The target was the archaeal/vacuolar-type H+-ATPase subunit F from Acidilobales.

Target sequence: MIKLSSEGKLIVIGDRQSANLFKLAGITIIDANNQKEAEEGLKKAKEKGGTLAIILKHIVDDEASLRNLANSLNITLLILPTKWVKAEPINIDKLLAKALGMG

Starting minibinder sequence: SKSLRVAKVLRKWMKKGGSLSIALIAKYGMWIAANGGEEEEDDEYLTEDIRTLKRLAKAAMKKHPKAAKDILREAKRP

A model of the two together, with the target as the first chain:
Amino acid sequence: MIKLSSEGKLIVIGDRQSANLFKLAGITIIDANNQKEAEEGLKKAKEKGGTLAIILKHIVDDEASLRNLANSLNITLLILPTKWVKAEPINIDKLLAKALGMG
Amino acid sequence: SKSLRVAKVLRKWMKKGGSLSIALIAKYGMWIAANGGEEEEDDEYLTEDIRTLKRLAKAAMKKHPKAAKDILREAKRP
Repeated sequence: MIKLSSEGKLIVIGDRQSANLFKLAGITIIDANNQKEAEEGLKKAKEKGGTLAIILKHIVDDEASLRNLANSLNITLLILPTKWVKAEPINIDKLLAKALGMG
Repeated sequence: SKSLRVAKVLRKWMKKGGSLSIALIAKYGMWIAANGGEEEEDDEYLTEDIRTLKRLAKAAMKKHPKAAKDILREAKRP
């Protein structure tokens, strides 16, 4: 592409099934099914001009390693859950009771 | 599915000259749709990356109000 966007480029890294909606929407994806492939995917994202990468959380084993690699590549990284993620409120009373060991 | 509806709206806007901003709005919209059409207002229940996505998407919405309106309408529809 001759003209570069000043906003940067979003690349999604994850397994084909989970990333398919992004691909249908025209977003660049890189297929990765595990931690090692996600690390290689970040390097590929840099080669493709990626400035923001989203790695799908369910393929990640070591978040710190991925964040260190992304920093070294000058890529902003978000590790995000996929579809079907439902927020459940934390039961603070139950959590506090367990932490205090019932006395 | 709600996420498919949001993805179709994203494709429309991406074909008009898609940008990182439009993709961010749509990713946030897909997340809202997956959570039953509700935005989480209390940031303490969000991971730092989701908070970052929310902040970036909100900034993008100010830059692209028509895209934001279309995408969020679909994301929040029952």

All structures and effects on binding were predicted computationally rather than measured.

## Mutant 1: D49S

D49S decreased predicted affinity relative to the starting design, which remained the current lead. Asp49, in binder helix 3, had formed a salt bridge with target Arg67, hydrogen-bonded to the backbone of Ile79 and rested against Leu78. The mutant could not be placed reliably, probably because a short, neutral serine cannot replace that charge pairing.

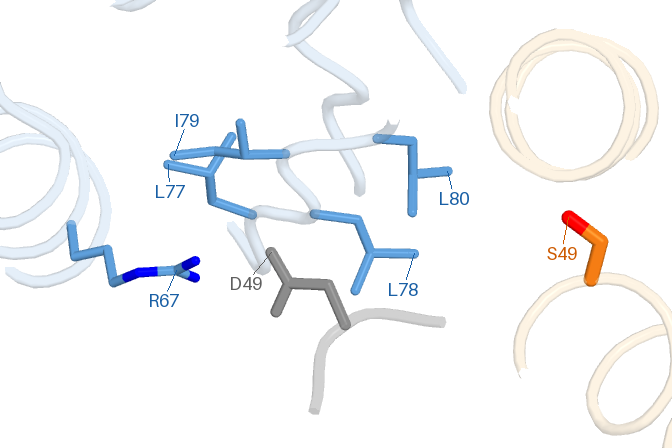
D49S laid onto the earlier design's pose near target Arg67, Leu78 and Ile79, with the old side chain gray, the new one orange and target residues blue. Dashes in these pictures mark polar contacts in a single prediction; the text follows the consensus of the predictions, so the two can differ.

## Mutant 2: L24I

L24I was predicted to improve binding, and this mutant became the current lead. Both side chains at this helix 2 position packed against target Leu52, while binder Leu20 gained a contact with target Lys9. The branching of isoleucine may have adjusted the local fit while preserving the hydrophobic contact.

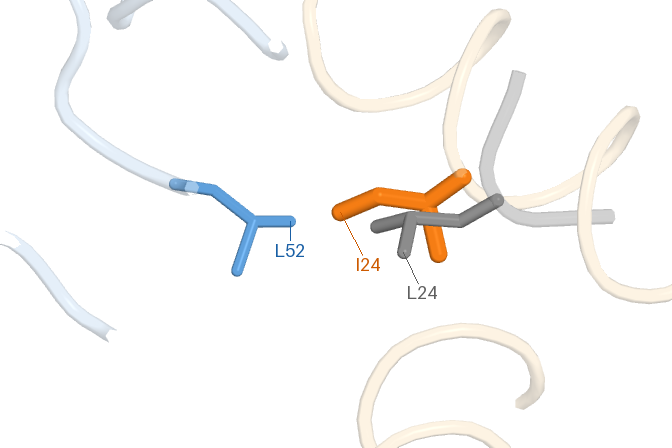
L24I beside target Leu52.

## Mutant 3: R11M

Predicted affinity fell sharply with R11M. Arg11, in binder helix 1, had lain against target Ala25, and no dependable binding mode emerged without it. Methionine is also long and flexible, which suggested that the missing guanidinium group mattered.

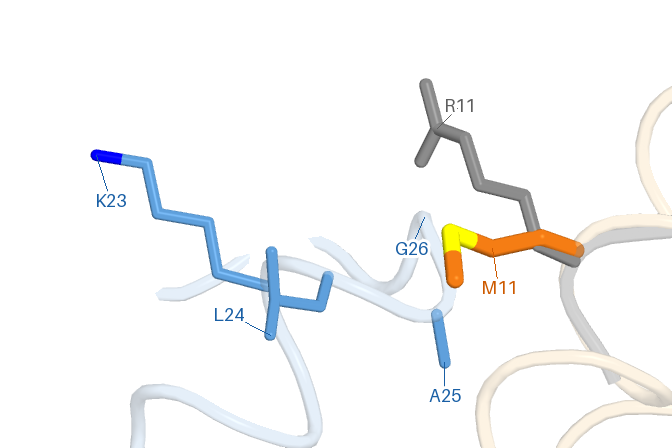
R11M overlaid on the earlier pose, with target Lys23 to Gly26.

## Mutant 4: S3L and L10A

Together, S3L and L10A greatly increased predicted affinity, and both helix 1 mutations were carried forward. Ser3 had only grazed target Leu21, whereas Leu3 packed against both Leu21 and Trp84. Binder Leu10 had contacted target Ala25 and Ile27, but alanine kept only a marginal contact with Ala25.

Three hydrogen bonds also appeared: binder Arg11 to the backbone of target Lys23, the binder Leu20 backbone to target Glu7, and binder Asn35 to target Lys83. Added hydrophobic packing at position 3 and reduced bulk at position 10 may have reseated the helix, but neither mutation was tested alone.

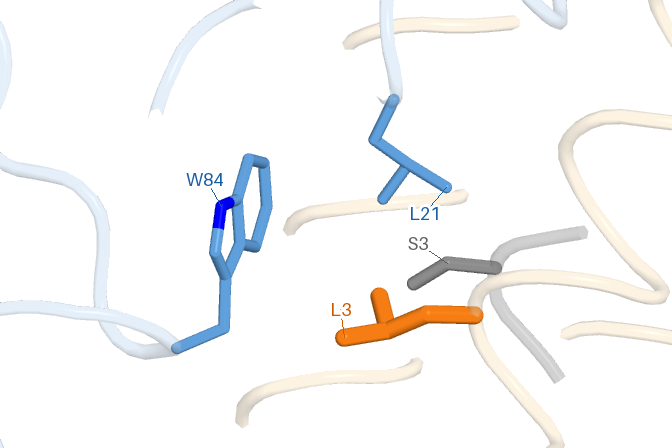
S3L with target Leu21 and Trp84.

## Mutant 5: D49Y

The modelled interface deteriorated severely with D49Y. The binder's aspartate had again engaged target Arg67, Leu78 and Ile79, whereas the mutant had no well-defined placement. Tyrosine can form hydrogen bonds, but its large, uncharged side chain was apparently no substitute for a carboxylate.

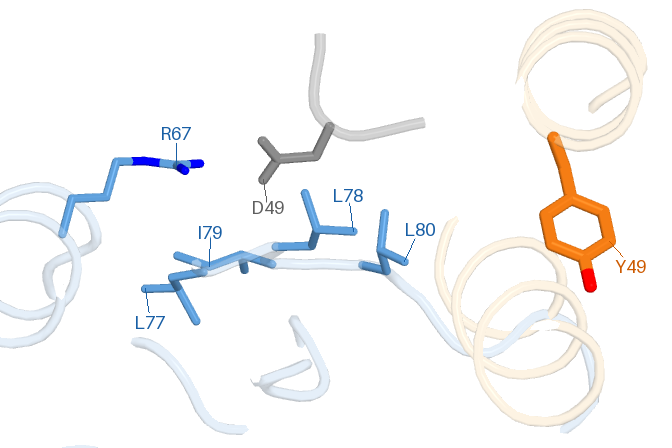
D49Y superimposed on the earlier pose, near target Arg67 and Leu77 to Leu80.

## Mutant 6: I24W and L56V

Combining I24W with L56V was predicted to impair binding strongly. Binder Ile24 in helix 2 and Leu56 in helix 3 had converged on target Leu52, with Leu56 also reaching target Leu4. No reliable complex was obtained. Tryptophan may have crowded this site, or valine left it underfilled; the two effects could not be separated.

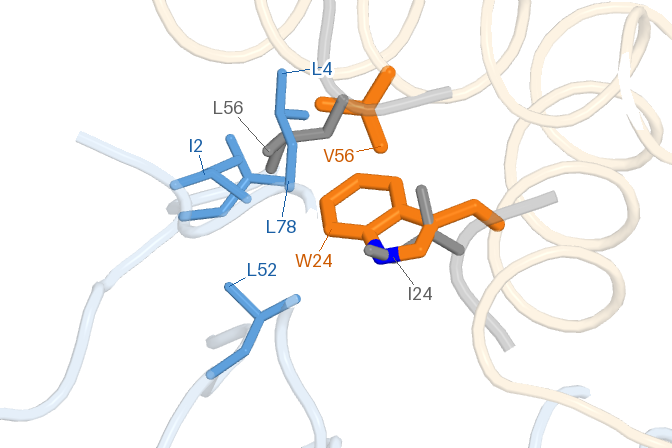
I24W and L56V with target Ile2, Leu4, Leu52 and Leu78.

## Mutant 7: L56F

L56F caused a large decrease in predicted affinity. Where leucine had fitted against target Leu4 and Leu52, phenylalanine left the binder's placement uncertain. Both are hydrophobic, so side-chain size and shape probably mattered here.

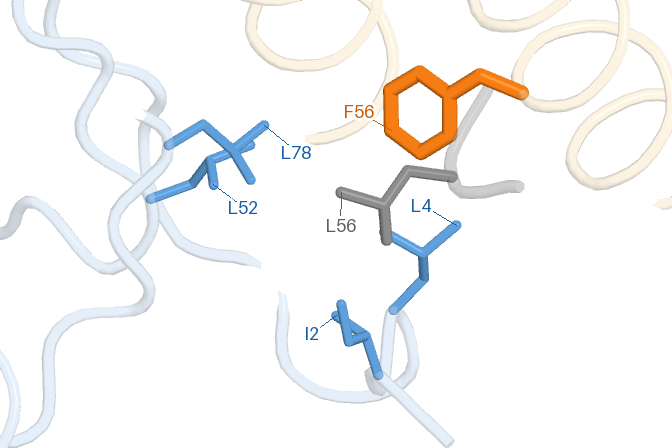
L56F laid onto the earlier pose, beside target Leu4 and Leu52.

## Mutant 8: R11V

With R11V, predicted affinity fell steeply. In the current lead, Arg11 hydrogen-bonded to the backbones of target Lys23 and Leu24 and packed against Ala25; the mutant gave no trustworthy pose. Arginine can donate hydrogen bonds to carbonyls exposed near a helix end. Neither a valine nor a methionine side chain can, which may explain both results.

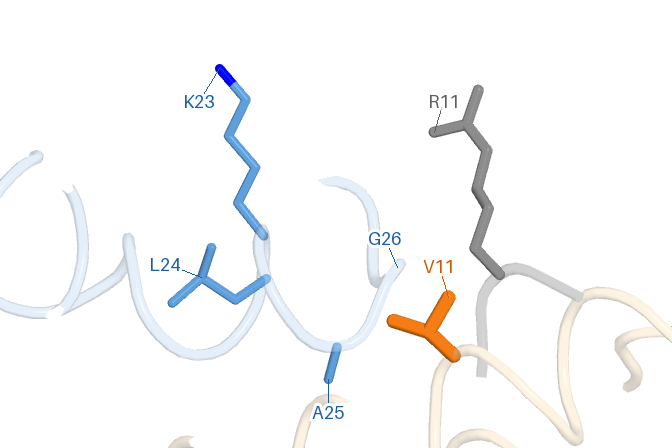
R11V with target Lys23, Leu24, Ala25 and Gly26.

## Mutant 9: E41W

E41W markedly decreased predicted affinity. Glu41, in a binder loop, had formed a salt bridge with target Lys83, and the mutant's binding mode was unresolved. Loss of the charge pair, the bulk of the indole ring, or both could have been responsible.

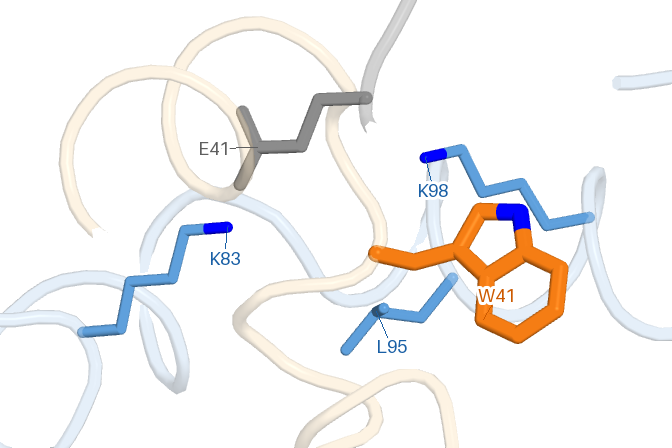
E41W overlaid on the earlier pose, with target Lys83, Leu95 and Lys98.

## Mutant 10: L53D

L53D was predicted to impair binding severely. Leu53, in binder helix 3, had made only light contact with target Leu78 and Leu80, yet the mutant could not be positioned with confidence. Placing a carboxylate against this nonpolar strand surface probably carried a high desolvation cost.

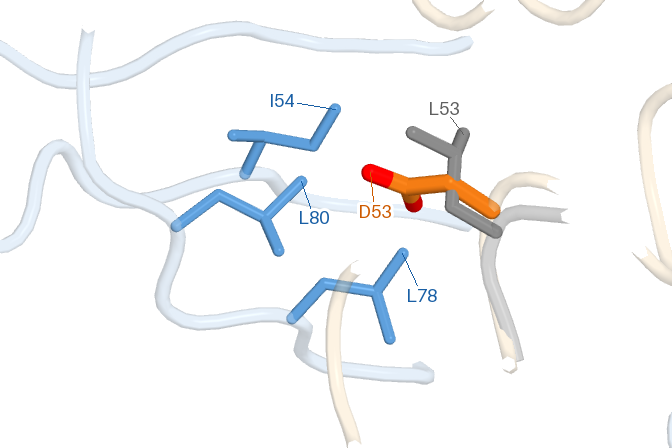
L53D superimposed on the earlier pose, near target Ile54, Leu78 and Leu80.

## Mutant 11: I50E

Predicted affinity rose with I50E, which was incorporated into the current lead. In binder helix 3, Ile50 had brushed target Leu80, and glutamate likewise only skimmed Leu80 and Pro81. Binder Leu4 gained packing against target Leu95, while the hydrogen bond from the binder Leu20 backbone to target Glu7 disappeared. A polar residue may suit this peripheral site, but the contacts did not clearly explain the gain.

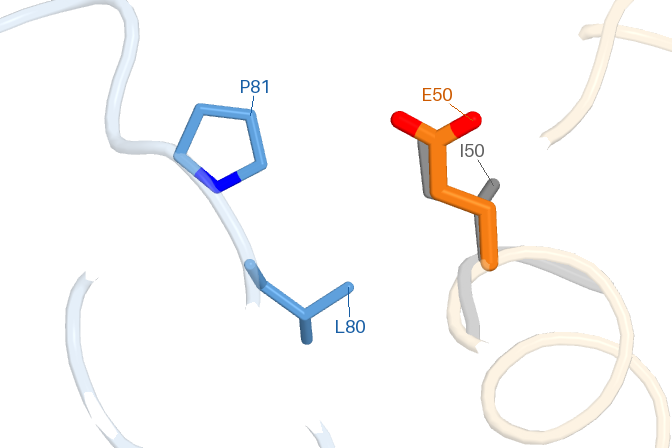
I50E near target Leu80 and Pro81, with the old binder laid onto the new pose.

## Mutant 12: L4M and D49L

Pairing L4M with D49L produced a steep fall in predicted affinity. Binder Leu4, in helix 1, had contacted target Leu95, and Asp49 had held target Arg67, Leu78 and Ile79. The mutant complex was too uncertain to interpret. The earlier position 49 mutants made loss of aspartate a likely cause, although L4M may have contributed.

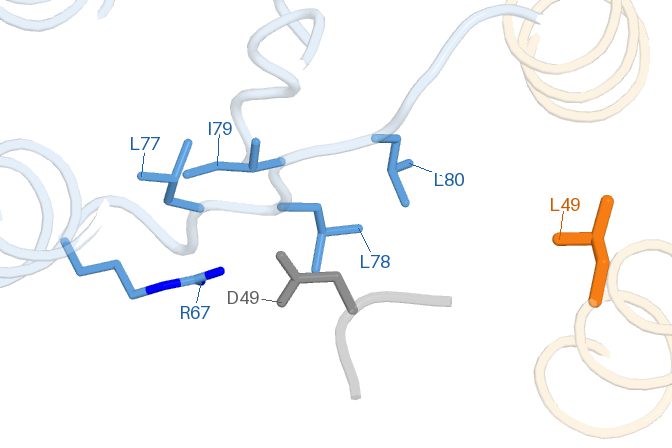
D49L laid onto the earlier pose, with target Arg67, Leu78 and Ile79.

## Mutant 13: L4S and L53M

The modelled interface deteriorated with L4S and L53M. Serine gave up the packing against target Leu95 and only grazed target Leu21 and Leu24, while methionine kept target Leu78 and added Leu80. Binder Lys8, Trp31 and Glu50 gained packing against target Leu24, Lys83 and Leu80, respectively. However, binder Ala7 lost its packing with target Leu21, and binder Asn35 its hydrogen bond to Lys83. The new contacts apparently did not offset the losses, though neither mutation could be singled out.

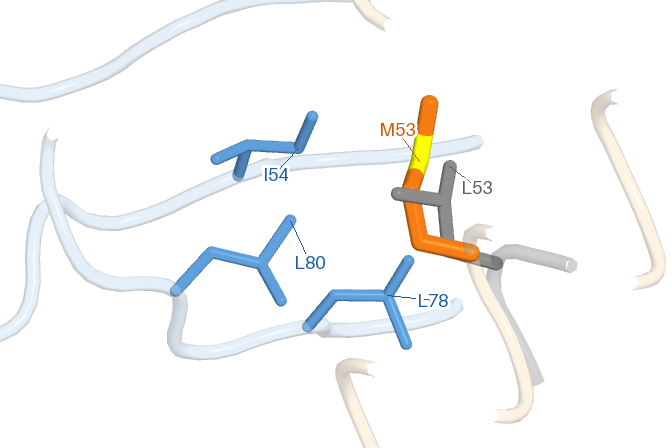
L53M with target Ile54, Leu78 and Leu80.

## Mutant 14: L20P

Predicted affinity decreased greatly with L20P. Leu20, in binder helix 2, had packed against target Gly8, Lys9, Leu10 and Leu52. Proline contacted Glu7, Gly8 and Lys9 but neither leucine. Binder Leu53 gained packing with target Leu80, while binder Asn35 lost its bond to target Lys83. The compact proline ring probably could not reach the hydrophobic patch, and may also have constrained the backbone.

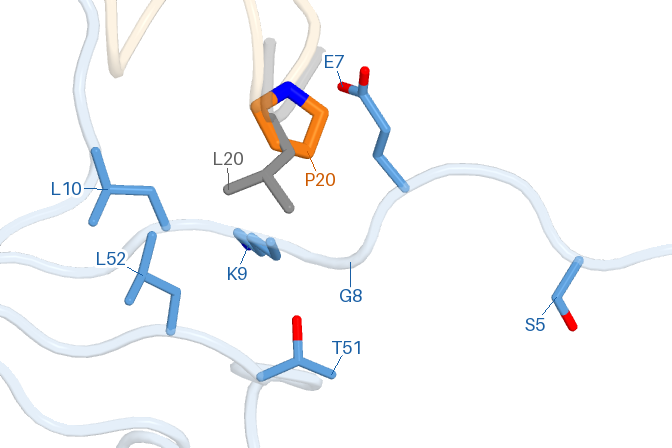
L20P beside target Glu7 to Leu10 and Leu52.

## Mutant 15: A34L

A34L made the modelled interface deteriorate substantially. Ala34, in binder helix 2, had sat against target Lys83, whereas leucine contacted Trp84 instead. Binder Met30 lost its own packing with Trp84, and binder Asn35 its hydrogen bond to Lys83. The larger side chain appeared to displace its neighbours from useful contacts.

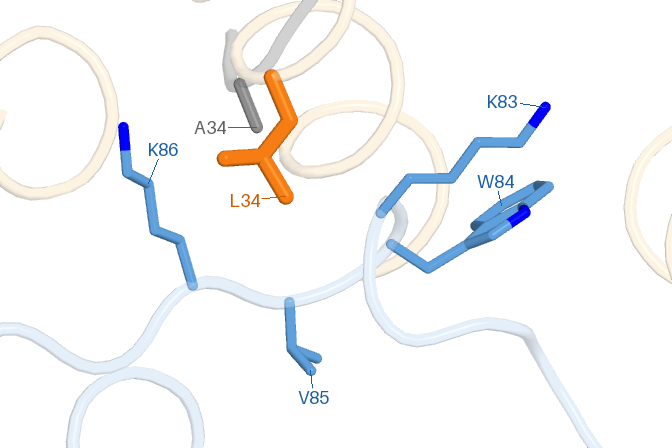
A34L with target Lys83, Trp84, Val85 and Lys86.

## Mutant 16: D49I

D49I was predicted to impair binding heavily. Aspartate's contacts with target Arg67, Leu78 and Ile79 gave way to a poorly defined complex. As with serine, tyrosine and leucine, this pointed to a need for the carboxylate despite the neighbouring hydrophobic residues.

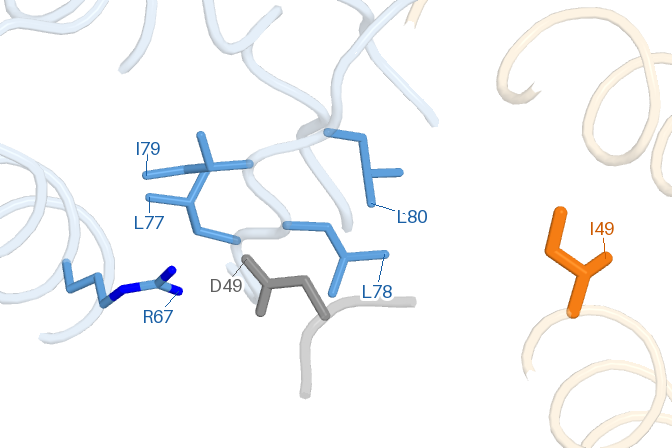
D49I overlaid on the earlier pose, near target Arg67 and Leu77 to Leu80.

## Mutant 17: L20F

L20F left predicted affinity essentially unchanged, and the current lead was retained. Phenylalanine preserved leucine's contacts with target Gly8, Lys9, Leu10 and Leu52, adding packing and a backbone hydrogen bond to Glu7. Binder Met14 gained contact with target Gly26, and binder Lys27 and Trp31 with target Trp84. Conversely, binder Leu4, Ala7 and Met30 lost their packing against target Leu95, Leu21 and Trp84, respectively. These changes may have roughly cancelled.

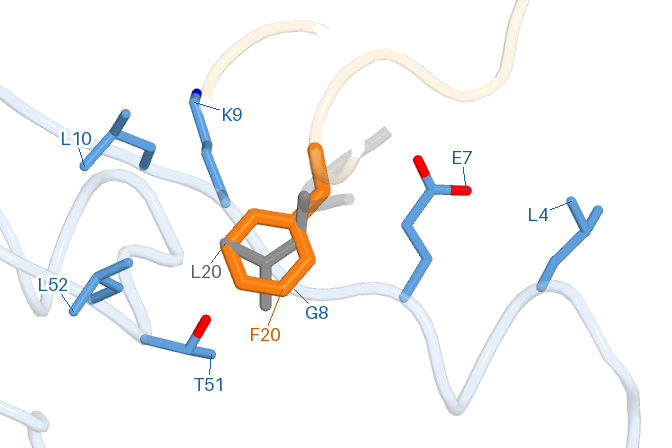
L20F with target Glu7 to Leu10 and Leu52.

## Final design

The best design carried S3L, L10A, L24I and I50E. Its interface was modelled with confidence, and its predicted affinity was far above that of the starting design.

Final sequence: SKLLRVAKVARKWMKKGGSLSIAIIAKYGMWIAANGGEEEEDDEYLTEDERTLKRLAKAAMKKHPKAAKDILREAKRP

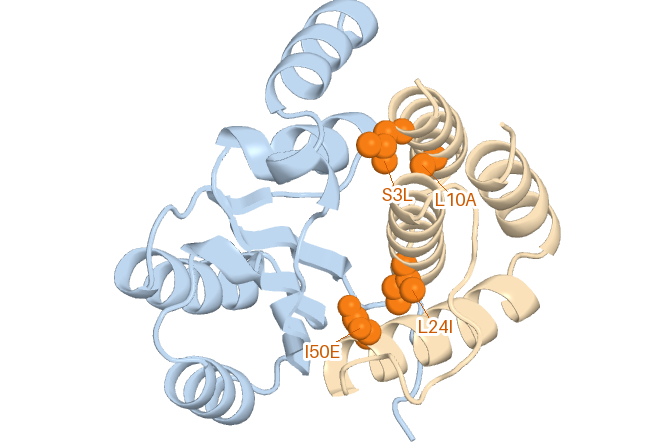
The final complex, with the target pale blue, the binder pale orange and side chains that differ from the start shown as orange spheres.

## What the predictions favored

The predictions favored well-fitted hydrophobic side chains on two target surfaces. Binder Leu3, Ala7 and Met30 covered the helical region around target Leu21 and Trp84, with binder Leu4 reaching target Leu95. Binder Leu20, Ile24, Leu53 and Leu56 covered the target's strand residues Leu10, Leu52 and Leu78. Position 20 accepted leucine or phenylalanine, while isoleucine was preferred at 24, leucine at 56 and the small alanine at 34. Leucine at 3 and alanine at 10 were favored as a pair.

The favored polar residues on the binder were Asp49, for target Arg67 and the Ile79 backbone, and Arg11, for the backbones of target Lys23 and Leu24. Glutamate was preferred to tryptophan at 41 and to isoleucine at 50. The predictions argued against removing the charge at 11 or 49, introducing aspartate at 53 or proline at 20, and adding bulk at 34 or 56.